The binder covers a mixed surface on N-alpha-acetyltransferase 60 from Actinomycetaceae: an exposed helix, neighbouring strands bearing acidic and nonpolar side chains, and an arginine-rich loop.

Target sequence: MSLDPAPVVLTAANLEQVLHFEQQVFPKADQWSRASWIAELSSPNRIHFGMFARDVLIAAAGASINEVADVLTIGVLPEYRGRGIAGALLDHLLQVLRSARFFTPSQVHYLMPLEGDRAMADPASASDTSSEDVSQSVAGIERSQRRVSGVMLEVRASNASAIGLYGLRGFKQIARIPRYYRAPSEEAVVMELGL

Starting minibinder, 86 residues: MTKEEIQDLLDQIEDKLDEMLEELDNSDDEDSIVKIGNILQKYHIVRRLYRKLYSGSLDEDDEERIRELMEFDDEDVSDIDHPYKQ

Predicted complex (target, then binder):
């Protein structure tokens, strides 16, 4: 319990570890390509975290950044499941999302330190990047920073473990989408958390 | 249109995005990475339209957006995420 590895930001340097992890965690039909992972790991409007045990990636989670963020993926190696690792990683991801500030999703910074050199923000630096004192006739686009106000996700209706995990963190079911998933065809449960 | 008809259109758009993404998977050039990013942005729009459809908030502007997505090509820069997994 007290020895959970600290989550670290995943970057392109972790590509091979991520691809190997994905092969062990997700069915082939759900796996992202190498090129898709390069885009995910290099895009400023995305954030991905991993937990490592002795240089082995044992858990990973990631989200897209916008005013409503989307949880894109979360997984734990089978032999490491049942230990609260997914929940700890999700808690870290949500904490990071609460700290995100941006003018556009391509210019995100975080008001908390991040392991793995993605830590851009400290309070003094972030406090001067968006000022409401410049004049305007429309909502203060140039002067105001946006933040993540909510988090949404879809999950297979049969994935009771994931639904339970999200429910314990305060996510609420808000809709069901028939035939959303493929291979096999399955209903999605849409869940939302306000931040 | 009915919910079923709208969902069938969204499914068709997603099928096209899947095909486009698969065609680009085997390319490492910089142009292909940009195109993949644009496709991922289109998945995001499709994902939000599914949510609006089944939350009851889909409107006529959204239906026009769907028609526009039916006609896109891989150079469009609309915002879209790739398929989600858990």
């Amino acid at each position: 319990m007290s020895l959970d590895p600290a989550p670290v930001v995943l970057t392109a340097a972790n590509l091979e570890q991520v691809l190997h992890f994905e092969q062990q965690v997700f069915p082939k039909a759900d796996q992202w390509s190498r090129a898709s992972w390069i885009a995910e790991l290099s895009s400023p409007n995305r954030i991905h975290f991993g937990m490592f045990a002795r240089d082995v990636l044992i858990a990973a989670a990631g989200a897209s950044i916008n005013e409503v963020a989307d949880v894109l993926t979360i997984g734990v190696l089978p032999e490491y499941r049942g230990r609260g690792i997914a929940g700890a990683l999700l808690d870290h991801l949500l904490q990071v999302l609460r700290s995100a500030r941006f003018f556009t999703p391509s210019q995100v910074h975080y008001l908390m330190p991040l392991e793995g050199d993605r830590a851009m923000a400290d309070p003094a630096s972030a406090s001067d990047t968006s000022s409401e004192d410049v004049s305007q006739s429309v909502a203060g686009i140039e002067r105001s920073q946006r933040r993540v106000s909510g988090v949404m996700l879809e999950v297979r209706a049969s994935n009771a473990s994931a639904i339970g995990l999200y429910g314990l963190r305060g996510f609420k079911q808000i809709a069901r989408i028939p035939r959303y998933y493929r291979a096999p065809s399955e209903e999605a449960v849409v869940m939302e958390l306000g931040l | 249109m009915t919910k079923e008809e709208i969902q069938d259109l969204l499914d068709q758009i997603e099928d096209k995005l899947d095909e486009m993404l698969e065609e680009l998977d085997n390319s490492d050039d910089e142009d292909s990475i940009v195109k993949i990013g644009n496709i991922l942005q289109k998945y995001h729009i499709v994902r939000r339209l599914y949510r609006k459809l089944y939350s009851g908030s889909l409107d006529e502007d959204d239906e026009e957006r769907i028609r526009e997505l039916m006609e896109f090509d891989d150079e469009d820069v609309s915002d879209i995420d790739h398929p989600y997994k858990q």

The binder's first helix lines up acidic residues against target Arg179 and Arg182. Its second runs from target Ala35 past Asp70 and Glu154 to Ile177. All structures here are computed, and each change in binding reflects how a prediction model rates the variant's interface, with nothing measured. Each trial makes its swaps on the incumbent, the best design so far.

## Trial 1: E4D

Binder Glu4, early in the first helix, grazes target Arg179. Shortened to aspartate, it leaves the design level in the prediction, and the incumbent stays. Asp4 has no steady partner, suggesting that the glancing contact contributes little.

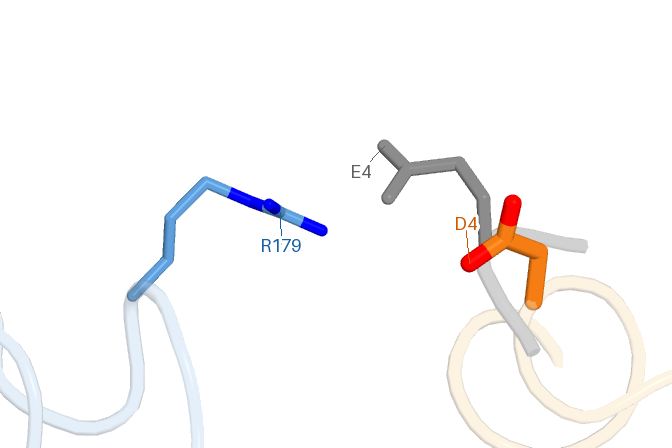
E4D beside target Arg179, with the old side chain gray, the new one orange and target residues blue. Only one of the repeated predictions is pictured each time, with dashes for its possible hydrogen bonds; the text goes by what most predictions agree on, which may be fewer bonds.

## Trial 2: Q7E/L24K/R47E

In the first helix, Gln7 hydrogen-bonds to the backbone of target Pro178, while Leu24 has no steady contact. Arg47, in the second, lies against target Asp70 and forms a salt bridge with Glu154.

The variant comes out behind in the prediction and is dropped. It has no reliable pose. Placing glutamate beside two target carboxylates plausibly causes repulsion, though the three swaps cannot be separated.

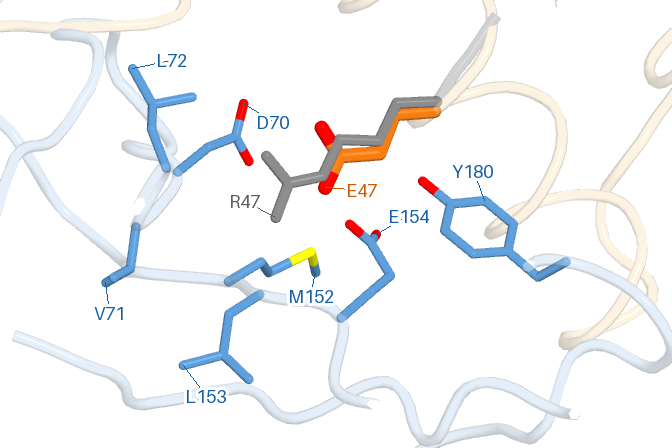
R47E near target Asp70 and Glu154, with the variant laid onto the incumbent's pose.

## Trial 3: E4R/D25E/R48Q

Binder Glu4 skims target Arg179, Asp25 hydrogen-bonds to target Ser33, and Arg48 bonds to the backbone of target Val68. The prediction puts this combination level with the incumbent, which stays.

In a shifted pose, the longer Glu25 hydrogen-bonds to target Ser33 and Ser36, while Arg4 and Gln48 have no lasting partners. Gains may offset losses, or these contacts may all matter little.

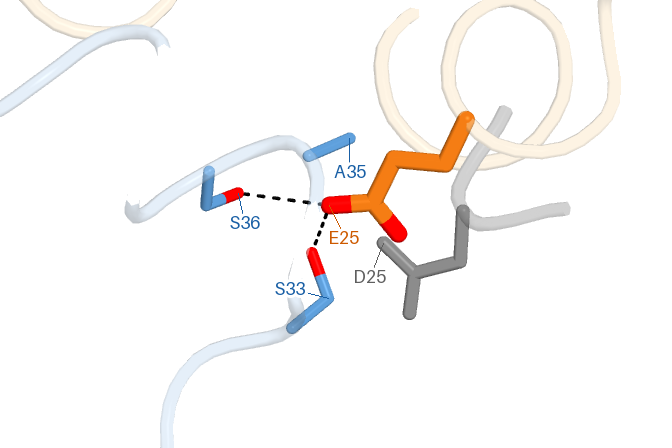
D25E with target Ser33, Ala35 and Ser36.

## Trial 4: L40R

Leu40, in the binder's second helix, only brushes target Ala39, Glu40 and Arg46. With arginine here, the design comes out ahead in the prediction and becomes the incumbent.

Arg40 rests against target Glu40 and forms a salt bridge with it. In this design, a charged tip probably makes better use of a polar patch than loosely fitted leucine does.

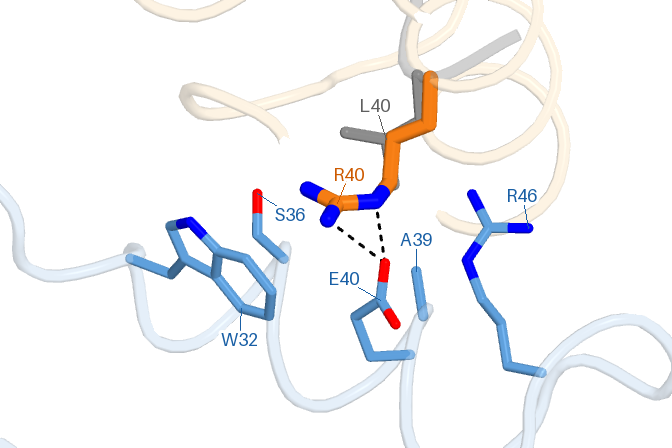
L40R among target Trp32, Ser36, Ala39, Glu40 and Arg46.

## Trial 5: D18P

The incumbent's Asp18 sits within the first helix, lightly touching target Arg182. Proline comes out behind in the prediction and is not kept.

Pro18 makes no steady contact, the pose shifts, and binder His44 loses its hydrogen bond to target Asp70. Proline lacks the backbone NH that a helix uses for hydrogen bonding, so a distorted helix could explain effects this far away.

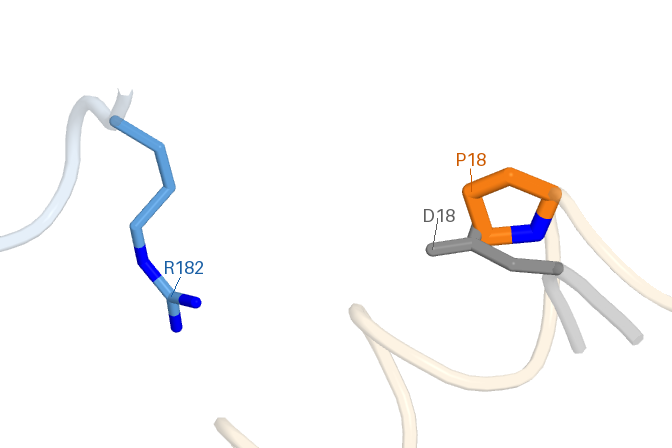
D18P beside target Arg182.

## Trial 6: G37K

Gly37, in the binder's second helix, has no regular contact with the target. The swap to lysine comes out ahead in the prediction and joins L40R in the incumbent.

Lys37 lies along target Ala39 and Ser42, hydrogen-bonding to both the side chain and backbone of the serine. It likely helps by reaching unused surface, and replacing flexible glycine may also steady the helix.

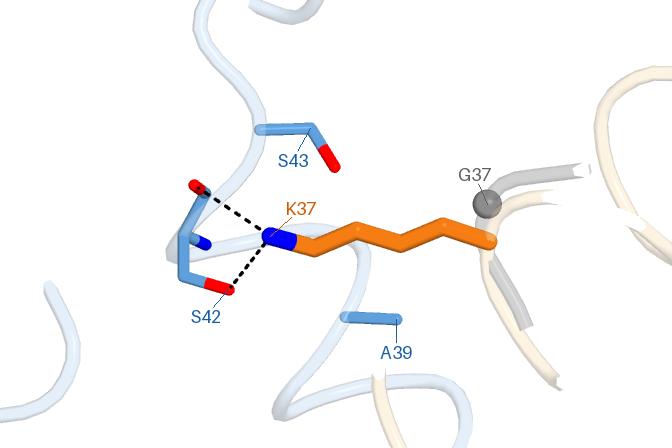
G37K with target Ala39, Ser42 and Ser43.

## Trial 7: D11G

From the first helix, Asp11 forms salt bridges with target Arg179 and Arg182. The prediction places the glycine variant behind, so aspartate stays.

Gly11 holds neither arginine, and binder Glu14 also loses its bridge to target Arg182. Lost charge pairing and a floppier helix are both plausible causes.

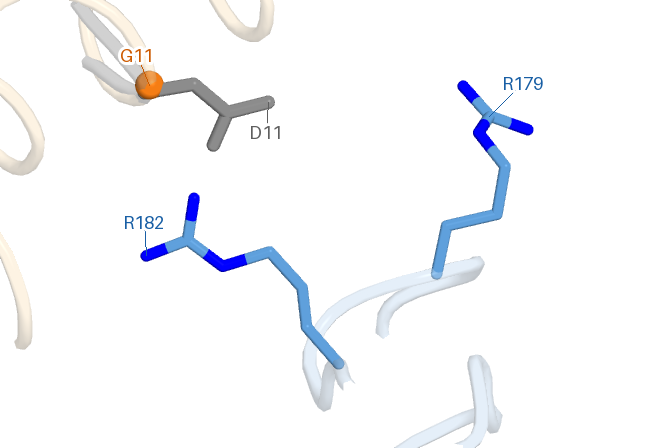
D11G with target Arg179 and Arg182.

## Trial 8: E14D/R40K/R47H

Binder Glu14 pairs with target Arg182, and Arg40 now contacts target Trp32, Ser36 and Glu40. Arg47 bridges to target Glu154 and hydrogen-bonds to the backbone of Val71.

Together the swaps come out far behind in the prediction and are discarded. No dependable pose emerges. Each replacement has less reach, and histidine is mostly uncharged, so several salt bridges may suffer at once. No single swap can be blamed.

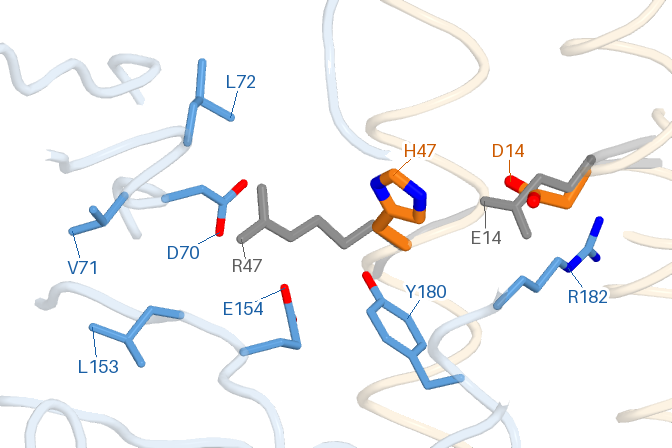
R47H and E14D laid onto the incumbent's pose, with target residues including Asp70, Val71, Glu154 and Arg182.

## Trial 9: Q7H/Q41E/S55M

Binder Gln7 hydrogen-bonds to the backbone of target Pro178. On the second helix, Gln41 just reaches target Asn45, and Ser55 skims target Ala175. This set comes out ahead in the prediction, and all three swaps are carried forward.

His7 settles against target Pro178 and Arg179. Glu41 hydrogen-bonds to target Asn45 and forms a salt bridge with Arg46, while Met55 meets target Ile174. Added packing and a new charge pair probably help, though each swap's share is unknown.

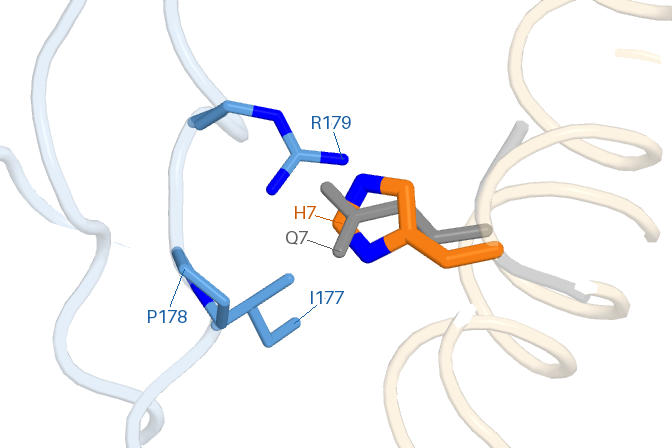
Q7H with target Ile177, Pro178 and Arg179.

## Trial 10: D11P/R40S/Y50K

Binder Asp11 now only grazes target Arg179 and Arg182. Arg40 engages target Trp32, Ser36 and Glu40, and Tyr50 rests on target Ile177 and Tyr180. In the prediction the variant comes out behind, leaving the incumbent in place.

Ser40 trades the arginine's contacts for a hydrogen bond to target Arg46, and Lys50 keeps only target Tyr180. On either side of Pro11, binder Asp8 and Glu14 lose their salt bridges. A disturbed helix and thinner packing may both contribute.

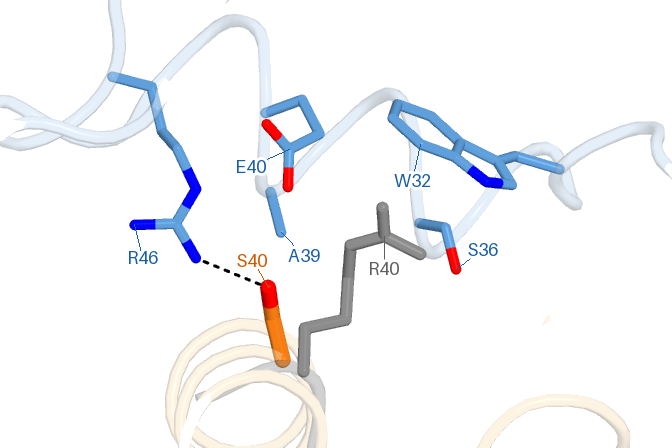
R40S among target Trp32, Ser36, Glu40 and Arg46.

## Trial 11: L24V/E41R/R48F

Binder Leu24 and Arg48 make slight contact with target Ala35 and Asp70, respectively, while Glu41 bonds to target Asn45 and Arg46. The result is far behind in the prediction and is set aside.

With no trustworthy pose, the cause is uncertain. Arg41 would face the like charge of target Arg46, and Phe48 would put a nonpolar ring near a carboxylate.

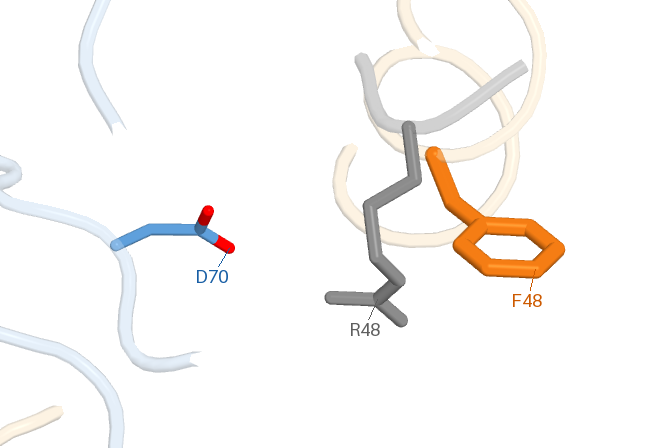
R48F near target Asp70, with the variant laid onto the incumbent's pose.

## Trial 12: N38I

Asn38, in the binder's second helix, has no steady target partner. Isoleucine comes out level in the prediction and is not adopted. It finds no partner either, so the position seems to lie outside the interface.

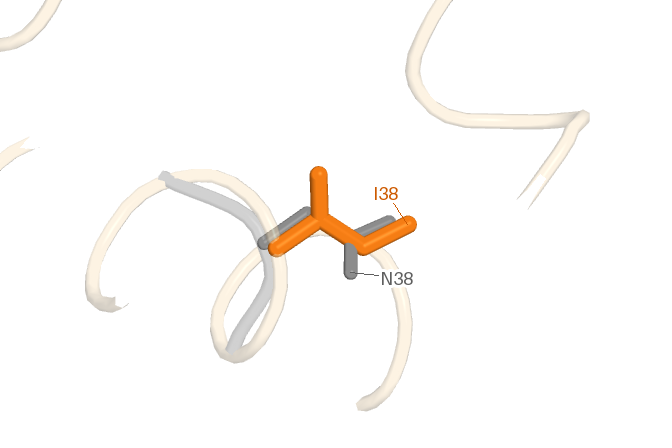
N38I, with no target residue close enough to draw.

## Trial 13: D25A

Late in the first helix, Asp25 touches and hydrogen-bonds to target Ser33. The prediction is essentially unchanged with alanine, and the incumbent stays.

Ala25 only brushes target Ser33 and Ala35, while binder Ile36 gains contact with target Ala39. The hydrogen bond appears dispensable, perhaps because water can replace it.

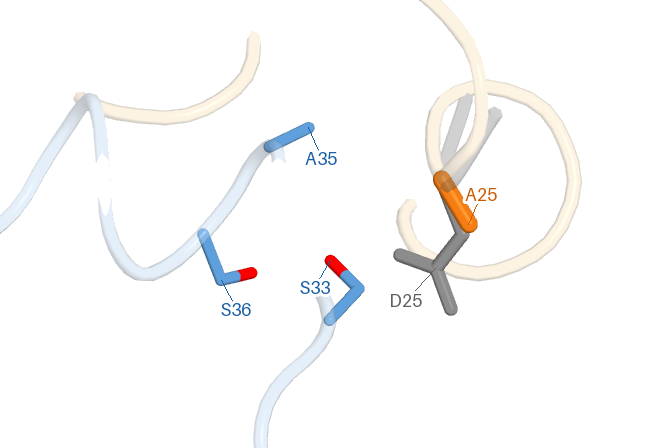
D25A with target Ser33, Ala35 and Ser36.

## Trial 14: E4D

In this incumbent, Glu4 forms a salt bridge with target Arg179. Aspartate comes out even in the prediction, and glutamate is retained. The shorter side chain loses the bridge, which suggests that this peripheral charge pair adds little.

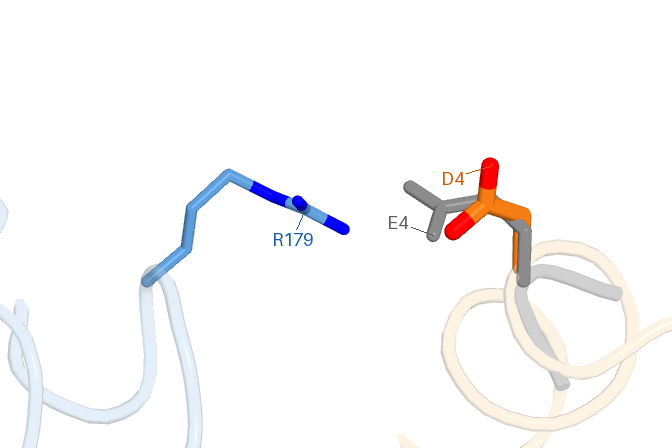
E4D beside target Arg179.

## Trial 15: D28A

Asp28, in the loop between the binder's first two helices, skims target Arg34 and Ile38. The swap lands neither ahead nor behind in the prediction and is not kept. Ala28 has no steady contact, consistent with a minor role for this position.

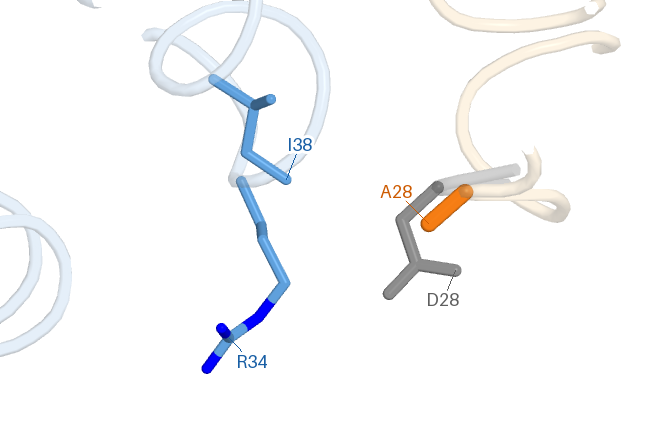
D28A with target Arg34 and Ile38.

## Trial 16: D25A/S27Y/R40L

Binder Asp25 hydrogen-bonds to target Ser33, and Ser27, in the binder's loop, grazes target Ala35. Arg40 lies against target Trp32 and bonds to Ser36 and Glu40. The trio comes out level in the prediction, so the incumbent stays.

All three new side chains touch the target only lightly, and binder Ile36 gains contact with target Ala39. The contacts do not explain why undoing L40R now costs so little. Swaps adopted since then, or the two accompanying it, may compensate.

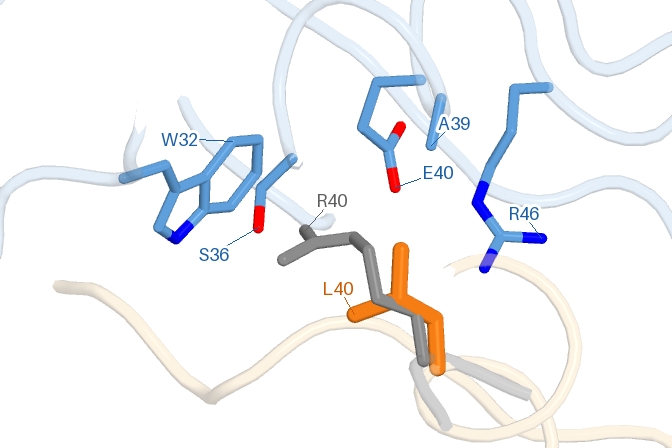
R40L among target Trp32, Ser36, Ala39, Glu40 and Arg46.

## What the predictions favor

The best design carries Q7H/G37K/L40R/Q41E/S55M. It comes out far ahead of the start in the prediction, with a confidently modelled interface.

Final sequence: MTKEEIHDLLDQIEDKLDEMLEELDNSDDEDSIVKIKNIREKYHIVRRLYRKLYMGSLDEDDEERIRELMEFDDEDVSDIDHPYKQ

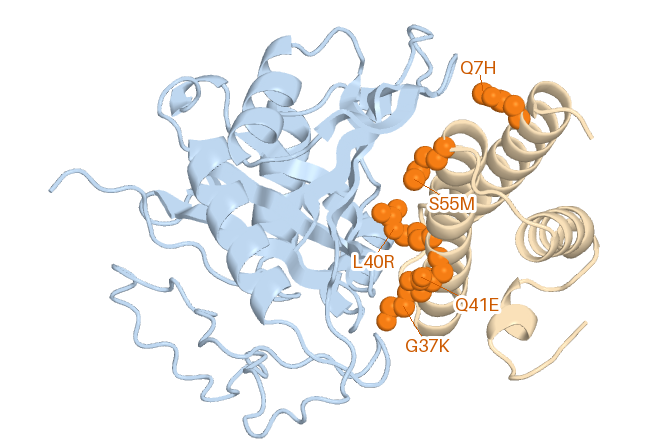
The final complex, with the target pale blue, the binder pale orange and side chains that differ from the start as orange spheres.

Along the first helix, the predictions favor acidic side chains at binder positions 8, 11, 14, 15 and 18, facing target Arg179 and Arg182. On the second, Arg47 and Arg51 meet the target's acidic Asp70 and Glu154 patch, Tyr50 and Tyr54 cover target Ile177, and Ile33 and Ile36 cover target Ala35. Of these six, only Arg47 and Tyr50 are varied, and never alone.

Against the target's helix, long basic side chains are favored: Lys37 reaches target Ser42 and Arg40 reaches target Glu40. Each improves the prediction as a single swap, though the arginine's benefit appears to depend on context. His7, Glu41 and Met55 are favored as a group, supplying packing and an acidic partner for target Arg46.

Binder positions 4, 25, 28 and 38 tolerate the swaps tried without predicted gain. The predictions argue against proline or glycine in the acidic stretch of the first helix. Less certainly, since the evidence comes from combined swaps, they also disfavor shortening several salt-bridging side chains at once, or giving positions 41 and 47 the same charge as the target residues they face.